Substitutions in a minibinder against thioredoxin

The target was thioredoxin, a small redox protein that reduces disulfides in other proteins. The site covered its Trp-Cys-Gly-Pro-Cys motif, the helix running out of it, and the neighbouring loops. Every structure and binding outcome described here was computed, and none was measured in an experiment.

Target sequence: MQIDELSFDTEVLQSHQLVLVDFWAPWCGPCRMIAPILDEIAQELDIKVVKLNTDENPNLATEYGIRSIPTLMLFKKGQRLDTVIGAVPKSTLMNTIEKYL

Starting minibinder, 94 residues: PLKPEEVNPDQLERYIQVVKENDPNVSLKEIIRYHVQGVEQLIIQKENGLSEDELREVVEMIANGAKKEFGLTDEKAQQIYDIMMEVMYEVINQ

This is the structural model for those sequences.
């Protein structure tokens, strides 16, 4: 699910689910490496996965201090819980997410 | 971000050769970008404290990604894997 600066509050901050935000850009090869892993996780766990294109949404990227991509952030009840930098293996990402389920 | 001049030039040249032998129409700029981004990921994840076994999983992800990105045969994808394993060990031994 693609989101932008207009929908971030509704889709992420106001969500009652655990939300994983994928900060990405079209030029980013490692972002494409993790995309299928994120699709699998969205099907396997009770988690909402959203994607935010940092080229199209620079204000949010600045607000959340995005200095490299991919960056994955976990939110629940409007609070940032954790951040994962770069392309990690699925098992590493699953272990992080499961702490907050 | 990591720049092309900051990677091992021998490994970069070998990476380019593998991809070009598979498909000479792939742009050089895209091959360099993908290799440099893979090297950068290994550096980032080493700094993040991933174990050698976890870093090997990252190399597998990079090789599989390159296979899809460049339409590589299994043989060529294995050659990319071998190059990136060399990168991994250099990163670990810094």
């Amino acid at each position: 699910m693609q989101i932008d600066e207009l929908s971030f509050d509704t889709e992420v901050l106001q969500s009652h689910q655990l939300v994983l935000v994928d900060f990405w850009a079209p030029w980013c090869g490692p972002c494409r490496m993790i995309a299928p892993i994120l699709d699998e996780i969205a099907q396997e766990l009770d988690i909402k996965v959203v994607k935010l294109n940092t080229d199209e949404n620079p204000n949010l990227a600045t607000e959340y201090g995005i200095r490299s991509i991919p960056t994955l952030m976990l939110f629940k009840k409007g609070q940032r819980l954790d951040t994962v930098i770069g392309a990690v293996p699925k098992s590493t990402l699953m272990n992080t997410i499961e702490k907050y389920l | 971000p990591l720049k092309p001049e900051e990677v091992n030039p021998d490994q970069l040249e070998r990476y380019i050769q593998v991809v070009k032998e598979n498909d000479p129409n792939v742009s050089l700029k895209e091959i360099i970008r993908y290799h440099v981004q893979g090297v950068e990921q290994l550096i980032i994840q080493k700094e993040n404290g991933l174990s050698e076994d976890e870093l090997r999983e990252v190399v597998e992800m990079i090789a599989n990604g390159a296979k899809k990105e460049f339409g590589l045969t299994d043989e060529k994808a294995q050659q990319i894997y071998d190059i990136m394993m060399e990168v991994m060990y250099e990163v670990i031994n810094q």

The binder met the target with its second and third helices. From helix 2, Tyr34 lay against target Gly29 and Met33, while Gln37, Gln41 and Gln45 hydrogen bonded to the target's backbone. From helix 3, Glu57, Val58, Met61 and Ile62 covered a largely nonpolar patch running from target Pro89 to Met33. At the edges, binder Glu54 hydrogen bonded to target Thr92, and binder Glu69 formed a salt bridge with target Arg32.

For the G65F design, predicted binding to the target improved. Gly65, in helix 3, had made no lasting contact, whereas the phenylalanine reached target Gly29, Arg32 and Met33. An aromatic ring suits both methionine and the aliphatic stem of arginine, so it probably covered surface that glycine had left bare. Nearby, binder Met61 replaced Tyr34 against target Met33. G65F was carried forward.

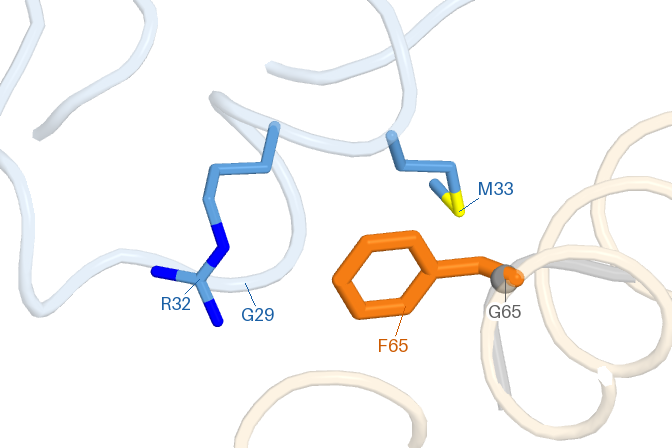
G65F with target Gly29, Arg32 and Met33, showing the old side chain in gray, the new one in orange and target residues in blue. These views use one predicted model apiece and draw its polar contacts as dashes; some don't hold up in repeat predictions, and the text doesn't count them.

Once Q41I/F65I was made, the binder was predicted to grip far more loosely than the best design so far. Gln41 had rested on target Pro30 and hydrogen bonded to the Ala87 backbone, a bond isoleucine's side chain cannot make, and position 65 lost its ring. No reliable bound structure emerged, so the new contacts were unknown, and neither substitution could be blamed alone.

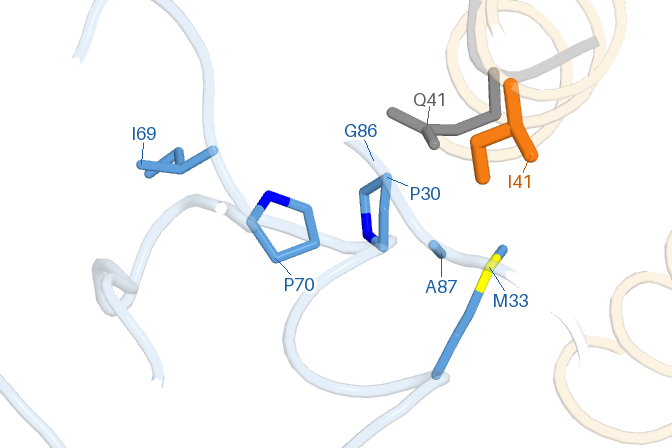
Q41I with target residues including Pro30, Ile69 and Ala87.

According to the prediction, E57Y/F65N made the binder far worse at holding the target. It put a bulky ring where Glu57 had touched target Pro89, and a short polar amide where Phe65 had covered target Gly29, Arg32 and Met33. Either could have hurt, but the binder's placement was too uncertain to tell.

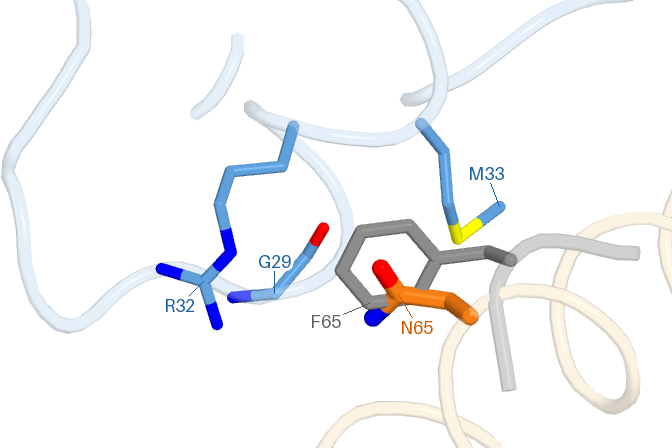
F65N with target Gly29, Arg32 and Met33.

Given Q45Y/F65I, modelled binding dropped steeply. Gln45 had hydrogen bonded to the backbone of target Ile85, and tyrosine may have been too large there. Isoleucine at 65 may also have lacked the reach of the ring. Without a trustworthy complex, these remained guesses.

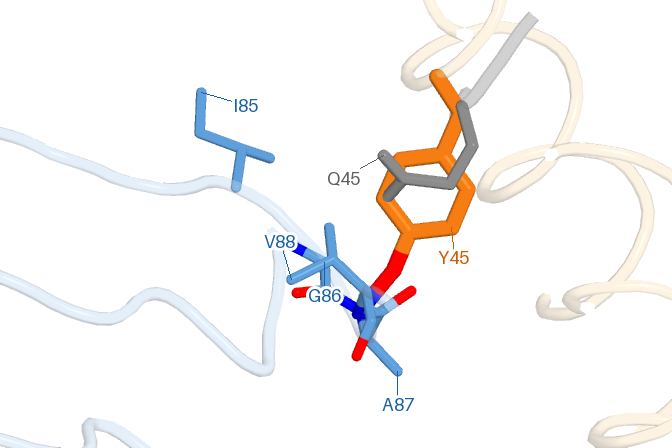
Q45Y with target Ile85, Gly86, Ala87 and Val88.

The takeaway for Y15F/N48Q was that predicted binding improved. Position 15, in helix 1, had no persistent target contact with either residue. In helix 2, Gln48 kept the hydrogen bond Asn48 had made to the backbone of target Ile85 and also packed against that residue. Binder Ile44 joined it there, while Gln45 gave up its bond to Ile85 and met target Val88. The longer side chain at 48 was the more obvious explanation, but an indirect effect of Y15F could not be excluded. Both substitutions were kept.

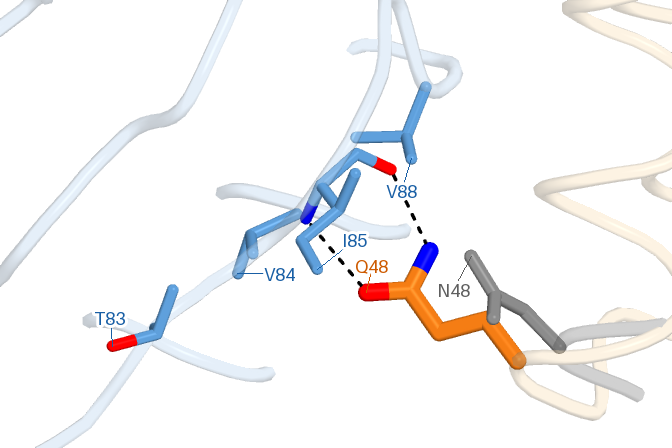
N48Q with target Thr83, Val84, Ile85 and Val88.

L50F was worth a look, because it severely impaired computed binding. Leu50, in the loop between helices 2 and 3, had only grazed target Val88 and Pro89. Phenylalanine made fuller contact with Val88, but binder Gln45 lost its own contact there, and binder Glu54 lost its hydrogen bond to target Thr92. The ring seemed to win its place by unsettling its neighbours.

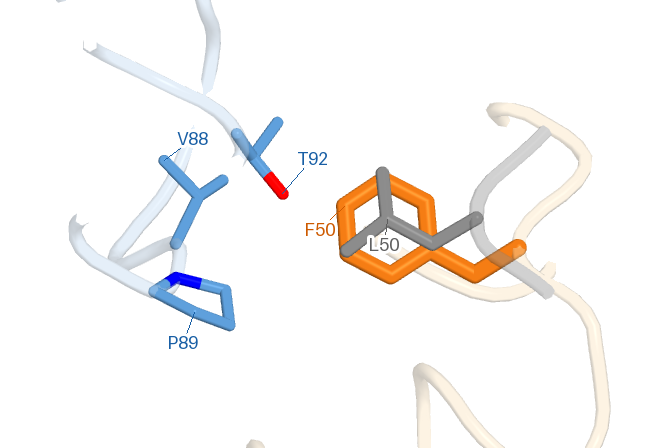
L50F with target Val88, Pro89 and Thr92.

For the F65G design, predicted binding deteriorated sharply. Going back to glycine removed the packing against target Arg32 and Met33, and the return of binder Tyr34 to Met33 did not make up for it. This design isolated position 65 and supported the value of the ring, although glycine's poor helix propensity may have contributed too.

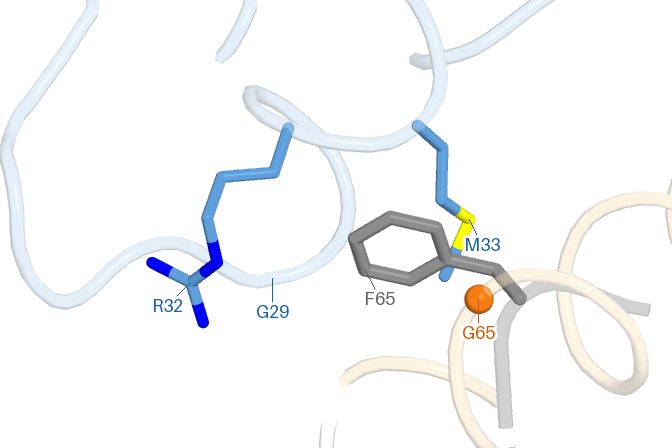
F65G with target Gly29, Arg32 and Met33.

With Q41L in place, the binder was expected to hold on far more loosely than the best design so far. Leucine lay against target Pro30, Gly86 and Ala87, but could not reproduce glutamine's hydrogen bond to the Ala87 backbone. Covering a polar backbone group without giving it a partner is costly, which probably outweighed the added packing.

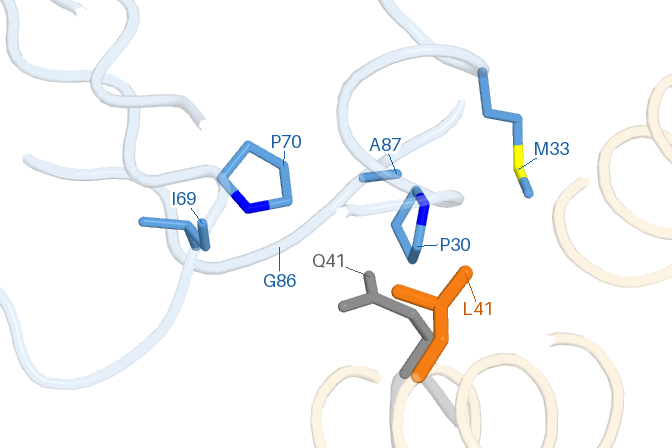
Q41L with target residues including Pro30, Gly86 and Ala87.

Q41F, by the prediction, left the binder much worse at holding the target, and it yielded no dependable binding geometry. Like leucine, phenylalanine had no way to replace the bond from Gln41 to target Ala87, and its rigid ring may also have fitted poorly beside target Pro30.

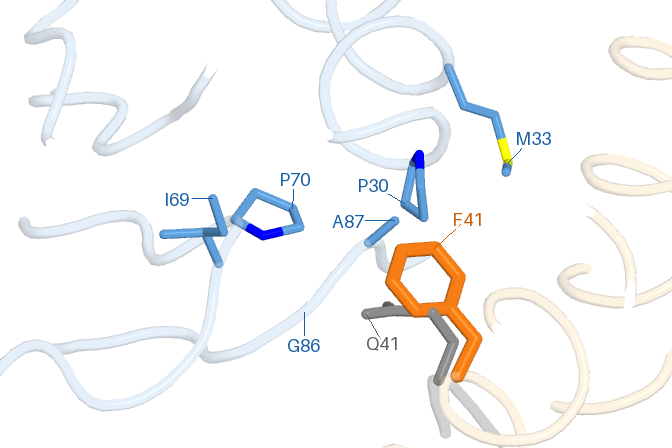
Q41F with target residues including Pro30, Pro70 and Ala87.

With Q45E/V58E, computed binding fell a long way, and the binder could not be placed with confidence. In the best design so far, Gln45 hydrogen bonded to the backbone of target Ala87 and touched Val88, while Val58 sat against target Pro89. Burying carboxylates against this uncharged surface was probably unfavorable, though their separate effects were unknown.

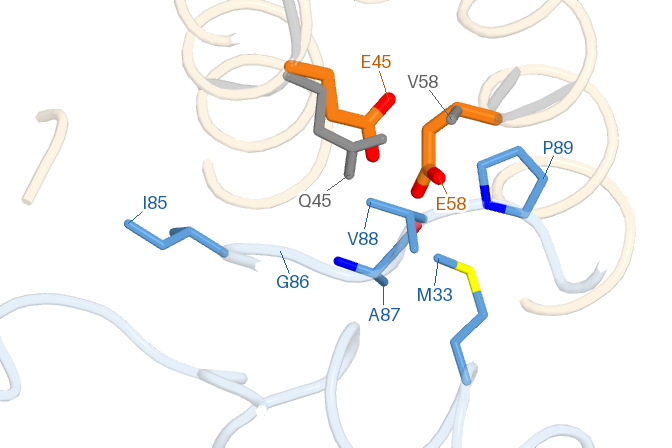
Q45E/V58E laid onto the earlier design's pose, with target residues including Ala87, Val88 and Pro89.

For Q45V, the upshot was that predicted binding improved greatly. Valine gave up glutamine's bond to target Ala87 and its contact with Val88, and settled against Gly86. Binder Gln41 gained a hydrogen bond to the backbone of target Ile69, while Gln48 lost its bond to target Ile85. Since glycine has no side chain, a compact residue opposite it may have let helix 2 sit more snugly and Gln41 reach further in. Q45V was carried forward.

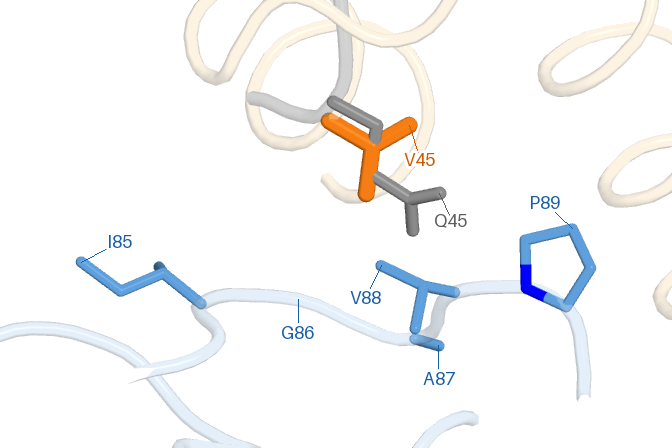
Q45V with the target stretch from Ile85 to Pro89.

Q37Y deserved attention because it badly weakened modelled binding. Gln37 had hydrogen bonded to the backbone of target Trp27 and Gly29 while resting on Pro30. Tyrosine touched Trp27, Cys28 and Pro30 but lost those bonds, and a restored bond from binder Gln48 to target Ile85 did not compensate. As at position 41, the target's exposed backbone appeared to prefer an amide to extra bulk.

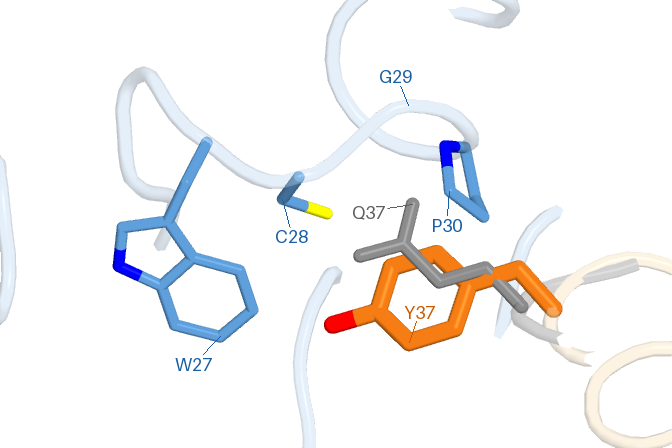
Q37Y with target Trp27, Cys28, Gly29 and Pro30.

For the E57S design, predicted binding was essentially unchanged. Serine touched target Pro89 from helix 3 just as glutamate had, suggesting that neither the charge nor the length of Glu57 mattered much. With nothing gained, glutamate stayed.

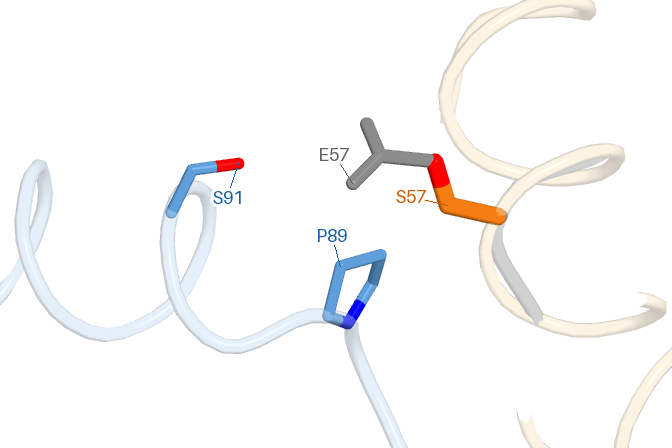
E57S with target Pro89 and Ser91.

Once E57P was made, the modelled grip was looser than that of the best design so far. Proline still touched target Pro89, and binder Met61 picked up target Ile37, but binder Glu54 lost its hydrogen bond to target Thr92. Proline lacks the backbone NH used in helical hydrogen bonding, so it may have distorted this part of helix 3 where serine had not.

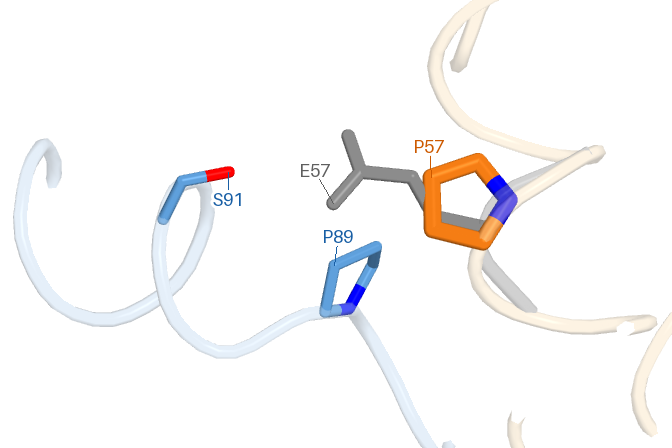
E57P with target Pro89 and Ser91.

According to the prediction, M61W made the binder worse at holding the target. From the middle of helix 3, Met61 had spanned target Met33, Val88 and Pro89. Tryptophan kept Met33 and Val88 and added Ile34 and Ile37, but lost Pro89. The contacts alone did not explain the decline, though a flexible methionine may have fitted this nonpolar patch better than a rigid indole.

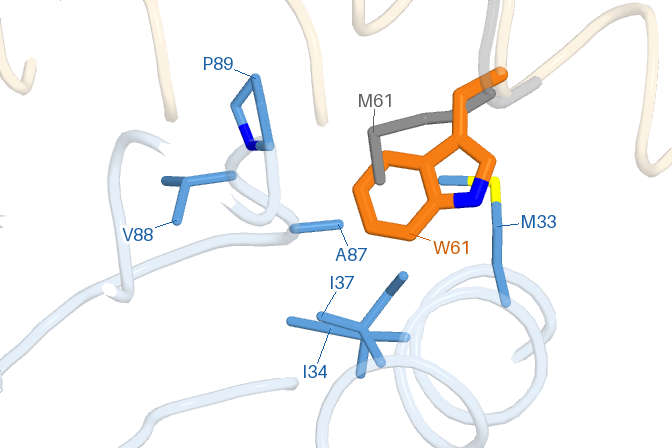
M61W with target residues including Met33, Ile34, Ile37, Val88 and Pro89.

Given Q41N/F65Y, computed binding stayed about level. Asn41 kept the packing against target Pro30 and Ala87 and the bond to the Ala87 backbone, but not the bond to Ile69. Tyr65 covered target Arg32 and Met33 as phenylalanine had. Meanwhile, binder Val45 reached target Val88, and Gln48 regained its bond to target Ile85. Retaining an amide and an aromatic ring probably made the pair tolerable, although opposing effects could have cancelled. The pair was not adopted.

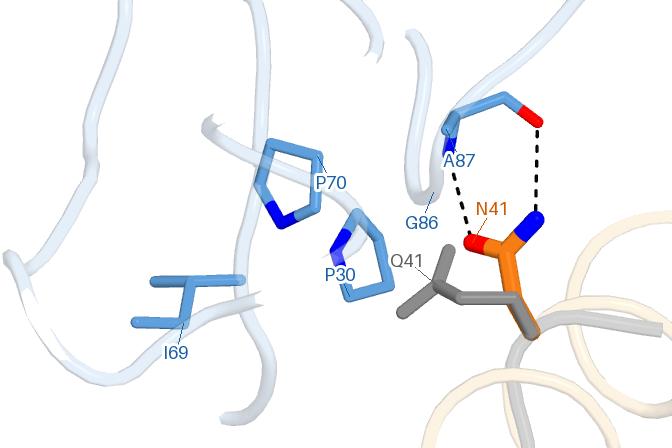
Q41N with target Pro30, Ile69, Pro70, Gly86 and Ala87.

The takeaway for Q41I/V58E was that predicted binding deteriorated heavily, leaving no credible complex to inspect. Isoleucine removed the amide that had bonded to the backbone of target Ile69 and Ala87, and glutamate put a charge where Val58 had met target Pro89. Both substitutions had appeared in earlier unfavorable pairs, but neither was tested alone.

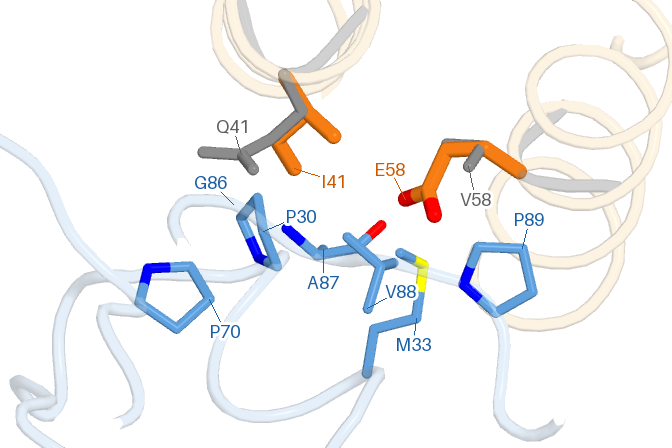
Q41I/V58E laid onto the earlier design's pose, with target residues including Pro30, Ala87 and Pro89.

The best design overall was Y15F/Q45V/N48Q/G65F. It had a confidently modelled interface and was predicted to bind far better than the starting minibinder.

Final sequence: PLKPEEVNPDQLERFIQVVKENDPNVSLKEIIRYHVQGVEQLIIVKEQGLSEDELREVVEMIANFAKKEFGLTDEKAQQIYDIMMEVMYEVINQ

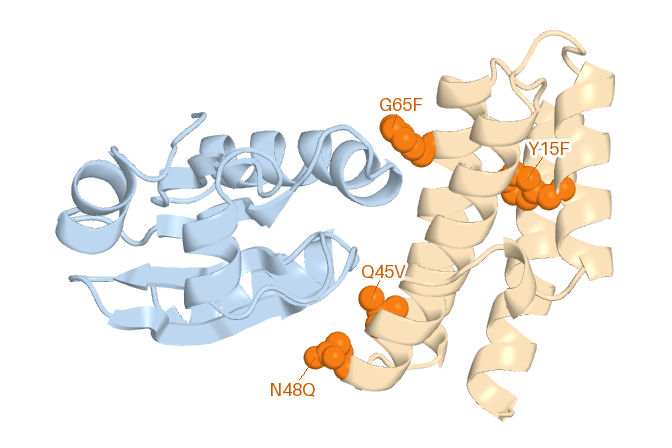
The whole final complex, with the target in pale blue, the binder in pale orange and the side chains that differ from the start as orange spheres.

Against this target, the predictions favored a binder that met exposed backbone with amides and nonpolar surface with side chains of the right size. On helix 2, that meant glutamine at 37 for the backbone of target Trp27 and Gly29, and an amide at 41 for target Ala87, with glutamine also reaching Ile69. A compact valine was preferred at 45, opposite target Gly86. Binder Ile44 and Gln48 covered target Ile85, although Gln48 was only introduced together with Phe15.

On helix 3, the predictions favored an aromatic ring at 65 over target Arg32 and Met33, and methionine over tryptophan at 61. Binder Val58 and Ile62 completed the nonpolar face, flanked by the polar contacts of Glu54 and Glu69, while position 57 accepted serine. The predictions argued against trading the amides at 37 and 41 for hydrophobic bulk, putting large rings at 50 or 61, removing the ring at 65 and placing proline at 57. Less certainly, since the evidence came only from paired substitutions, they also disfavored negative charges at 45 and 58, facing the target's loop from Gly86 to Pro89.